Target, RNA polymerase subunit sigma-70 from Microbacteriaceae (possibly a single domain): MSPNRLENHRAERFSALYDDSYVDVLRFLARRTSLHAAEDVAHEVFLTAWRRLDDVPPLRDEARAWLFGTARNCLLREWRERGKRNDLSVRIADAEQTLPFSDEARAADTRLDLATAWSRLDPSHQEVLSLAIWEQLPSSLAGTVLGISAQSYRVRLHRARAALRQHLEEPTPPPHSPSTVTEHQA

Starting design, an 88-residue minibinder: GIITAKKVIDAFKKYLESQKSLTEKERKSILKQLKGHPDFVEKLAKYFTEEDYNGAFELLRELRSKHPEPSDAFFSSVGMFILLVSIA

Backbone model:
């Protein structure tokens, strides 16, 4: 195969990877940082993929895991350089939810404060849930993204779901007094 | 109780209608994508009936691996739907 055909195949493979995965990577990052920063990191991820294209696995799920792992590493590096903690929190949309399979009349009267319960989760639980909810990687690949075994991922996913359910059963704290500074000085 | 494929479709439709970030065109497309995978819906209903929610997430991962054609919006919607069922 001529050098021009090899270069065309490489460029075609990168273009397919980019077209297939850019939005997915951007959404992964946007749950973990601001949208503007997410765009900058996504471009860094794909520049890395271009330079290391021979290291990117050919199978779609493996390639996705490689890209998400690279994205996560970029965020962790930036957080360390800024002196932030190593934990990557994952955001969930701040929207009222209702329980599926509820009677429509009763569902209208009952709303879940999912965002509050989610914010109470340890970041490690947020990460395993997010990979199950949005990225849908097999446990072995999800474990690779997080630097843990497939078994550890499955155990943590189970615990994260249980913790979220428990937080939904906790009462929402009542509104604080008009001055929260007084409580901090006590 | 027993959760049928029809109940899953009906509940998912109501879930989509409650999502303010989705346009009506997006809701219809996502619902059509679900209806295009009847075997998945049948198995999902079985996992919901058994309250095997880890199995439901595994089923979704298998669907994405085998059938990448559905949109990212579809997979995200089904993933969040499974989460909401699992914490009810």
């Amino acid at each position: 195969m001529s050098p021009n055909r090899l270069e065309n195949h490489r460029a075609e493979r990168f273009s397919a990877l980019y077209d297939d995965s850019y939005v997915d990577v951007l959404r992964f990052l946007a749950r973990r940082t601001s949208l503007h920063a997410a765009e900058d990191v996504a471009h860094e991820v794909f520049l890395t993929a271009w330079r290391r294209l021979d290291d990117v696995p050919p199978l779609r799920d493996e390639a996705r895991a490689w890209l998400f792992g690279t994205a996560r590493n970029c965020l962790l590096r930036e957080w360390r350089e800024r002196g932030k903690r190593n934990d990557l929190s994952v955001r969930i949309a701040d929207a009222e939810q209702t329980l599926p399979f509820s009677d429509e009349a009763r569902a209208a009267d009952t709303r879940l404060d999912l965002a509050t319960a989610w914010s109470r989760l340890d970041p490690s639980h947020q990460e395993v849930l997010s990979l199950a909810i949005w990225e849908q990687l097999p446990s072995s690949l999800a474990g690779t993204v997080l630097g843990i075994s497939a078994q550890s991922y499955r155990v943590r996913l189970h615990r994260a779901r249980a913790a979220l359910r428990q937080h939904l059963e906790e009462p929402t704290p009542p509104p604080h007094s008009p001055s929260t500074v007084t409580e901090h000085q006590a | 109780g027993i959760i049928t494929a029809k109940k899953v479709i009906d509940a998912f439709k109501k879930y989509l209608e409650s999502q303010k970030s989705l346009t009506e065109k997006e809701r219809k497309s996502i619902l059509k994508q679900l209806k295009g995978h009847p075997d998945f819906v049948e198995k999902l209903a079985k996992y919901f009936t058994e309250e095997d929610y880890n199995g439901a997430f595994e089923l979704l991962r298998e669907l994405r691996s085998k059938h990448p054609e559905p949109s990212d919006a579809f997979f995200s919607s089904v993933g969040m739907f499974i989460l909401l069922v699992s914490i009810a």

The site combined a target loop around Gln97 to Phe101, the stretch from Ala132 to Pro138, and a helix bearing Arg161, Leu164, Arg165 and Leu168. The binder met it mainly through helices 4 and 5. Each design was made from, and compared with, the best one so far, called the working design. However plausible they seem, all structures and binding effects here were computed and none was measured.

## Design 1: positions 85 and 86

Val85→Asn + Ser86→Phe altered helix 5, where Val85 lay against target Pro100 and Phe101, and Ser86 touched target Arg161 and hydrogen-bonded to it through its backbone. Predicted affinity following these mutations turned out far lower. The variant could not be placed reliably on the target. A polar group on a nonpolar patch, or a ring crowding Arg161, may have been responsible.

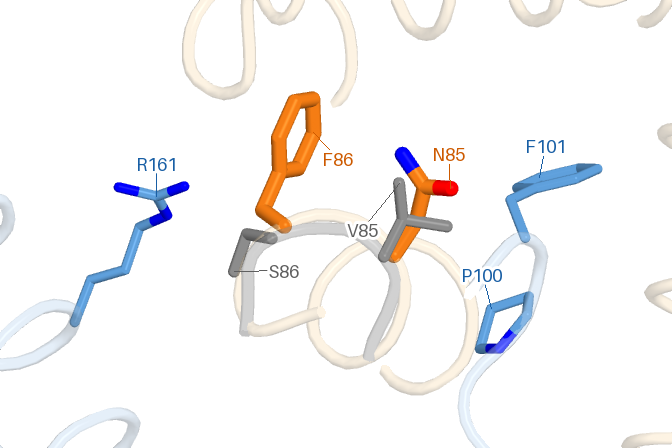
Val85→Asn + Ser86→Phe near target Pro100, Phe101 and Arg161, with old side chains gray, new ones orange and target residues blue. Dashes in these pictures mark polar contacts in a single prediction; only those that persist from model to model count as bonds in the text.

## Design 2: position 76

Ser76→Tyr enlarged a helix 5 residue that only grazed target Ile133, Trp134 and Gln136. There was reason to expect stronger binding, and this became the working design. Tyr76 rested against target Arg27 and Trp134, probably covering surface that serine could not reach. A close approach between the negative charges of binder Asp72 and target Asp24 also disappeared.

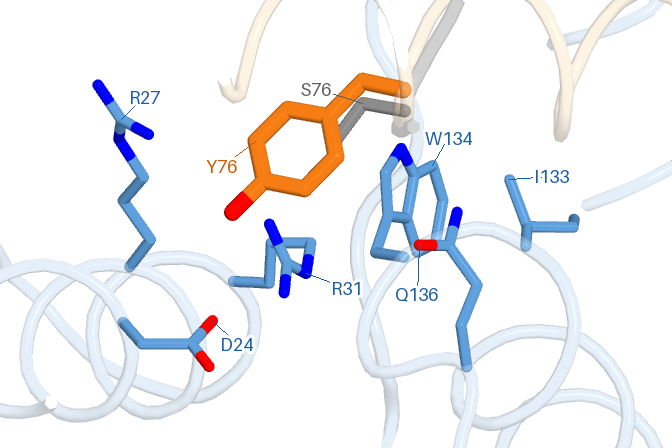
Ser76→Tyr near target Asp24, Arg27 and Trp134.

## Design 3: positions 20, 57 and 86

Lys20→Gly + Phe57→Ile + Ser86→Gln spanned a loop and helices 4 and 5. Lys20 brushed target Glu96, Phe57 sat on target Ala132 and Ile133, and the Ser86 backbone hydrogen-bonded to target Arg165. The variant was predicted to bind far less avidly than the working design. No dependable complex emerged. Losing the aromatic ring or lengthening residue 86 could have spoiled the fit.

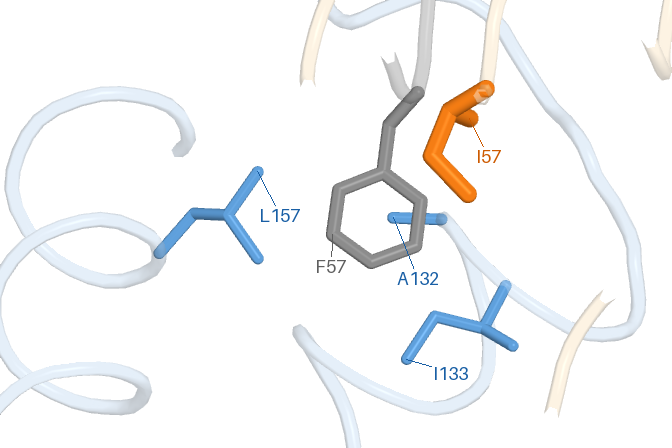
Phe57→Ile near target Ala132, Ile133 and Leu157.

## Design 4: positions 84 and 88

Leu84→Phe + Ala88→Thr changed the binder's C-terminal end, where Leu84 contacted target Gln97 and Pro100, and Ala88 met target Leu99. As modelled, this binder stuck far worse than the working design. Its position on the target was uncertain, but the target loop may have lacked room for a ring or a branched terminal residue.

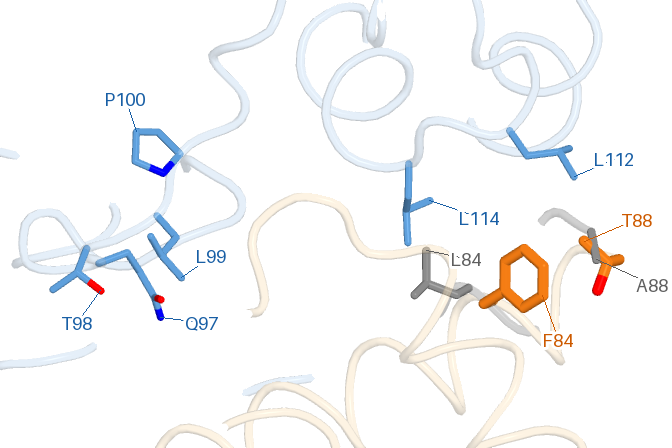
Leu84→Phe + Ala88→Thr near target Gln97, Leu99 and Pro100.

## Design 5: positions 68, 84 and 85

Pro68→Leu + Leu84→Phe + Val85→Met replaced a loop proline with no lasting target contact and two helix 5 residues that together covered target Gln97, Pro100 and Phe101. The model suggested that affinity ended up far lower than before, and offered no trustworthy binding geometry. Phe84 was again a suspect, though the longer methionine or a loop loosened by losing proline could also have mattered.

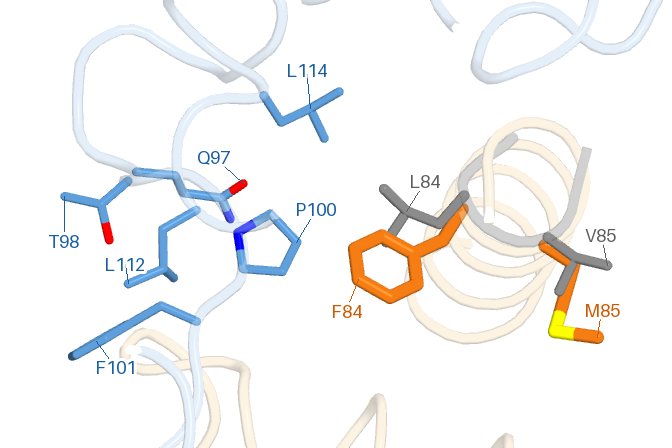
Leu84→Phe + Val85→Met near target Gln97, Pro100 and Phe101.

## Design 6: positions 79 and 84

Gly79→Tyr + Leu84→His put two rings on helix 5. Gly79 had skimmed target Ile133 and Gln136, while Leu84 leaned on target Gln97 and Pro100. Computed affinity turned out much lower, with no reliable placement. Glycine may have let the helix approach closely, and histidine was probably a poor substitute for nonpolar leucine.

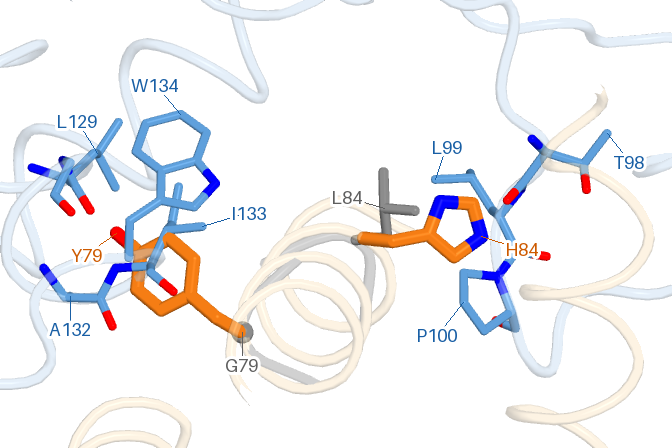
Gly79→Tyr + Leu84→His laid onto the working design's pose, near target Pro100, Ile133 and Trp134.

## Design 7: positions 61, 76 and 88

The mutations were Arg61→Met + Tyr76→Ser + Ala88→Gln. Arg61, in helix 4, lay along target Gln136, Leu137 and Pro138 and hydrogen-bonded to the Leu137 backbone. Tyr76 touched target Arg27 and Trp134, and Ala88 touched target Leu99. Binding was expected to be stronger, and all three mutations were carried forward.

Met61 kept the packing without the hydrogen bond, and Ser76 returned to glancing contact. Gln88 met target Leu99 and Pro100, hydrogen-bonded to the Pro100 backbone, and used its own backbone to bond to target Arg165. Binder Asn54 also reached target Leu157. These additions may have outweighed the lost tyrosine, though no single mutation could be credited.

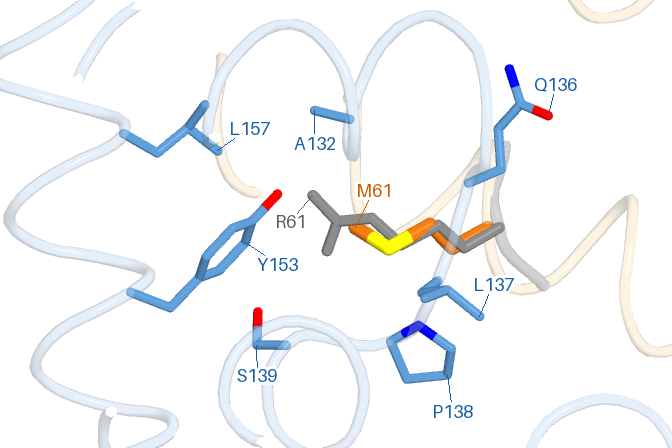
Arg61→Met near target Gln136, Leu137 and Pro138.

## Design 8: positions 64, 76 and 86

Arg64→Leu + Ser76→Phe + Ser86→Gln involved both main helices. Binder Arg64 hydrogen-bonded to target Gln136 and the Trp134 backbone, while lying near the like charges of target Arg60 and Arg64. Ser76 grazed the target around Trp134, and Ser86 touched target Arg161. By prediction, the variant bound far less avidly than the working design, and its placement was unresolved. Losing arginine's hydrogen bonds may have cost more than easing repulsion gained, but either enlarged serine could have contributed.

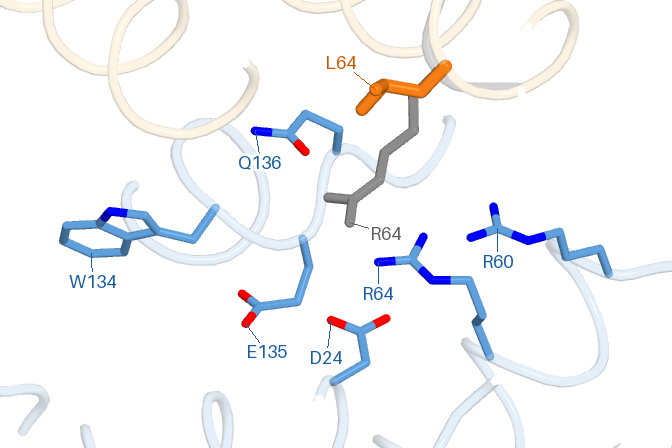
Arg64→Leu laid onto the working design's pose, near target Arg60, Arg64, Trp134 and Gln136.

## Design 9: positions 80, 84 and 88

Met80→Arg + Leu84→Phe + Gln88→Gly ran along helix 5 to the terminus. Met80 contacted target Ile92 and Trp134, Leu84 met target Gln97 and Pro100, and Gln88 bridged target Leu99, Pro100 and Arg165. The modelled binder stuck far worse than the working design and had no well-defined position. Plausible causes included a charge in a hydrophobic patch, the ring at 84 and the missing glutamine side chain.

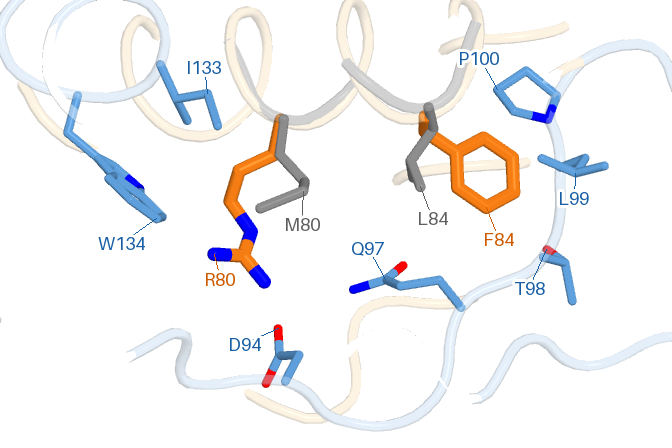
Met80→Arg + Leu84→Phe laid onto the working design's pose, near target Gln97, Pro100 and Trp134.

## Design 10: positions 54, 57 and 58

Asn54→Thr + Phe57→Tyr + Glu58→Asp altered helix 4. Asn54 hydrogen-bonded to the backbone of target Arg154 and touched Leu157, Phe57 covered target Ala132 and Ile133, and Glu58 hydrogen-bonded to target Ser139. The model left affinity far lower than before. Thr54 only brushed target Arg154 and Arg161, Tyr57 kept Ala132 alone, and Asp58 made no steady contact. The shorter polar side chains probably fell short of their partners, and the added hydroxyl may have suited the nonpolar patch poorly.

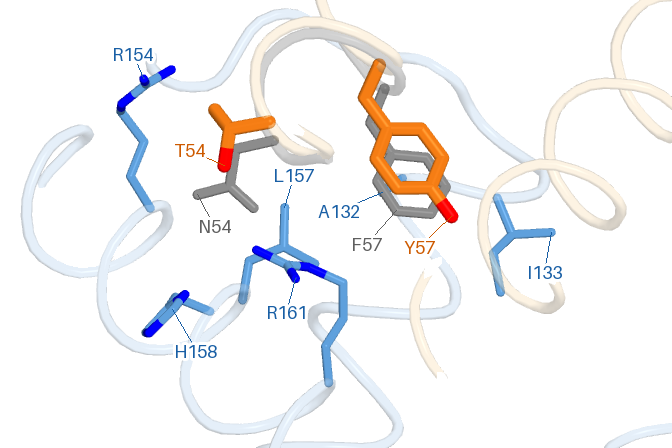
Asn54→Thr + Phe57→Tyr near target Ala132, Ile133, Arg154 and Leu157.

## Design 11: positions 48, 87 and 88

The mutations were Phe48→His + Ile87→Leu + Gln88→Tyr. Phe48, in helix 3, lay on target Phe101, Ile87 met target Leu164, Arg165 and Leu168, and Gln88 held target Leu99, Pro100 and Arg165. Predicted affinity turned out far lower. Leu87 kept its neighbors and added a backbone hydrogen bond to Arg165, but His48 scarcely reached Phe101 and Tyr88 only skimmed Leu99. Binder Gln19 and Leu84 lost target Gln97, and binder Arg64 lost its bond to target Trp134. A looser hold on the target loop seemed the likeliest explanation.

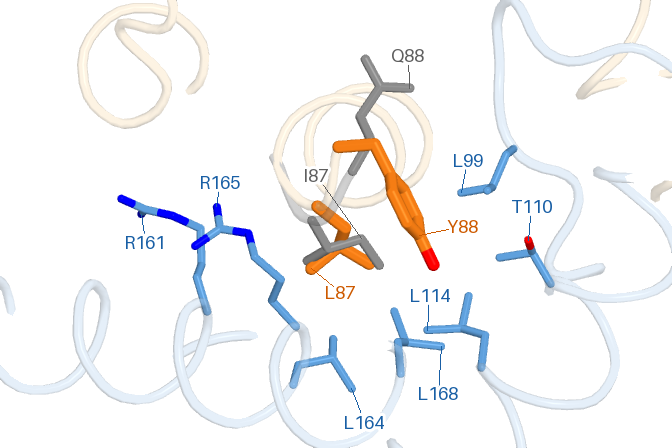
Ile87→Leu + Gln88→Tyr near target Leu99, Leu164, Arg165 and Leu168.

## Design 12: positions 7 and 61

Lys7→Phe + Met61→Leu replaced a helix 1 lysine at the edge of target Phe101 and the methionine along target Gln136 to Pro138. There was reason to expect much weaker binding. Phe7 settled against Phe101, but Leu61 lost target Leu137, binder Asn54 lost target Leu157, and binder Ser65 lost its hydrogen bond to target Asp61. Branched leucine may have shifted helix 4, although Phe7 could not be ruled out.

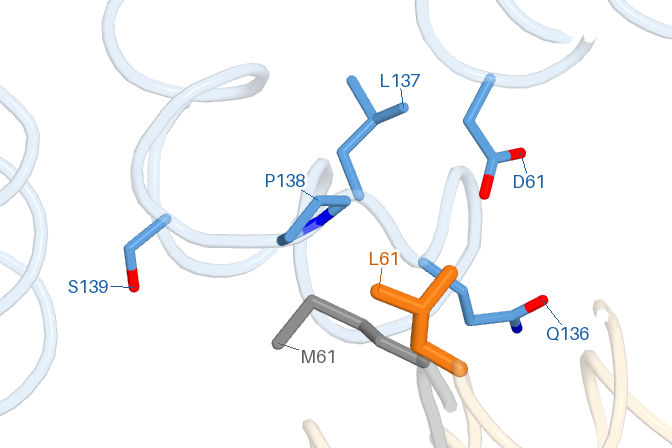
Met61→Leu near target Gln136, Leu137 and Pro138.

## Design 13: positions 61 and 72

Met61→Ala + Asp72→Ser shortened the methionine on target Gln136 to Pro138 and replaced a helix 5 aspartate that formed a salt bridge with target Arg27. The variant was predicted to bind more avidly and became the working design.

Ala61 still touched Leu137 and Pro138, and Ser72 hydrogen-bonded to Arg27. Binder Glu58 gained contact with target Pro138 and a bond to the Ser139 backbone. Binder Arg64 was no longer near target Arg60, though it now touched target Arg64. Hydrogen bonds from binder Arg64 and Phe75 to target Trp134 and Gln136, respectively, were lost. A small residue at 61 may have let helix 4 sit more snugly.

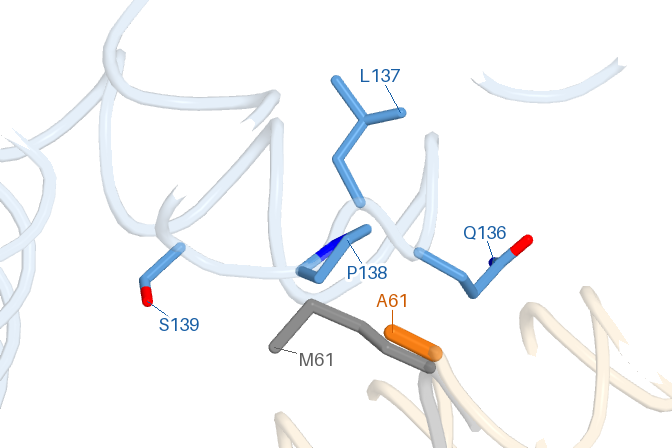
Met61→Ala near target Leu137, Pro138 and Ser139.

## Design 14: positions 7 and 72

Lys7→Glu + Ser72→Asp made two positions acidic. Lys7 had brushed target Phe101, and Ser72 had hydrogen-bonded to target Arg27. In the prediction, this binder stuck about as well as the working design, which was retained. Glu7 stayed peripheral, while Asp72 regained its salt bridge but lay near target Asp24, perhaps offsetting the benefit. This hinted that Ala61 mattered more than Ser72 in design 13.

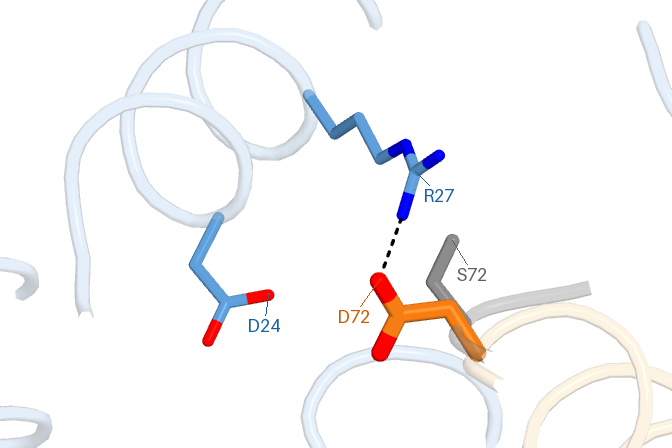
Ser72→Asp near target Asp24 and Arg27.

## Design 15: position 54

Asn54→His replaced the helix 4 residue that hydrogen-bonded to the backbone of target Arg154 and touched Leu157. The model suggested that affinity stayed about where it was, and the mutation was not kept. His54 rested against Arg154, so ring packing may have compensated for the lost contacts.

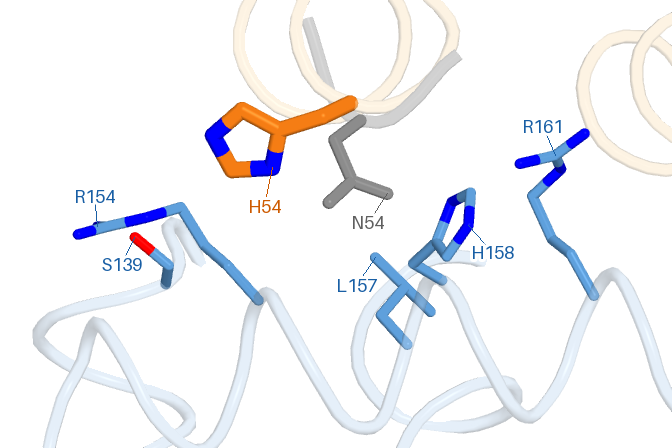
Asn54→His near target Arg154 and Leu157.

## Design 16: position 76

Ser76→Ala removed the hydroxyl from a residue in light contact with target Ile133, Trp134 and Gln136. Computed affinity turned out essentially unchanged, and Ser76 was retained. Alanine grazed the same residues, suggesting that the hydroxyl contributed little.

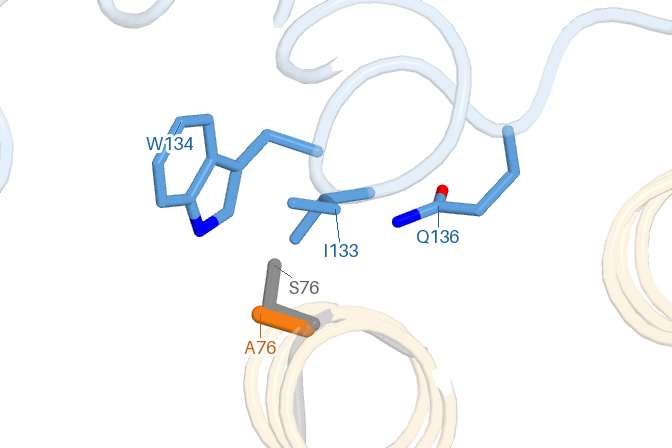
Ser76→Ala near target Ile133, Trp134 and Gln136.

## What the predictions favored

Design 13 was the best overall and was predicted to bind far better than the start, from which it differed by Arg61→Ala + Asp72→Ser + Ala88→Gln.

Final sequence: GIITAKKVIDAFKKYLESQKSLTEKERKSILKQLKGHPDFVEKLAKYFTEEDYNGAFELLAELRSKHPEPSSAFFSSVGMFILLVSIQ

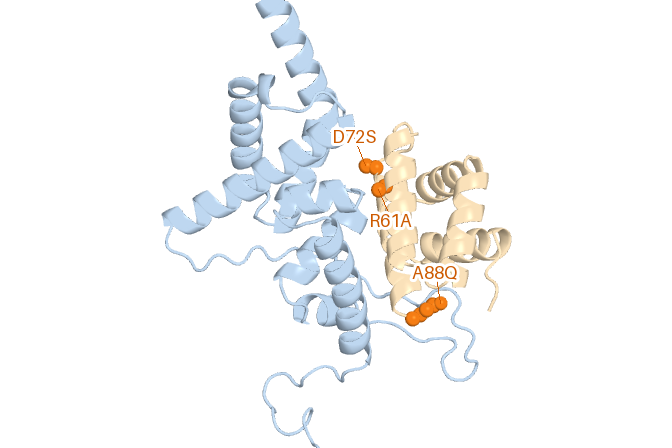
The final complex, with the target pale blue, the binder pale orange and the changed side chains Ala61, Ser72 and Gln88 as orange spheres.

The predictions favored a hydrophobic face on helix 5. Binder Met80 and Leu83 covered target Ile92, Ile133 and Trp134, and binder Ile87 met the target's Leu164 helix. Binder Phe81, Leu84 and Val85, joined by Phe48, surrounded target Pro100 and Phe101, with a hydrogen-bonding glutamine nearby at 88. On helix 4, the favored set was phenylalanine at 57, a small residue at 61, and long polar side chains at 58 and 64 to reach target Ser139 and Gln136. Binder position 54 accepted Asn or His, 72 accepted Ser or Asp, and 76 accepted Ser or Ala, while Tyr76 helped when added alone to the starting design.

The predictions argued against rings at binder positions 79, 84 and 88, larger residues at 86, polar replacements on the hydrophobic face, and shortening Glu58 or Arg64. Each of these was tried only alongside other mutations, so its individual cost remained an inference.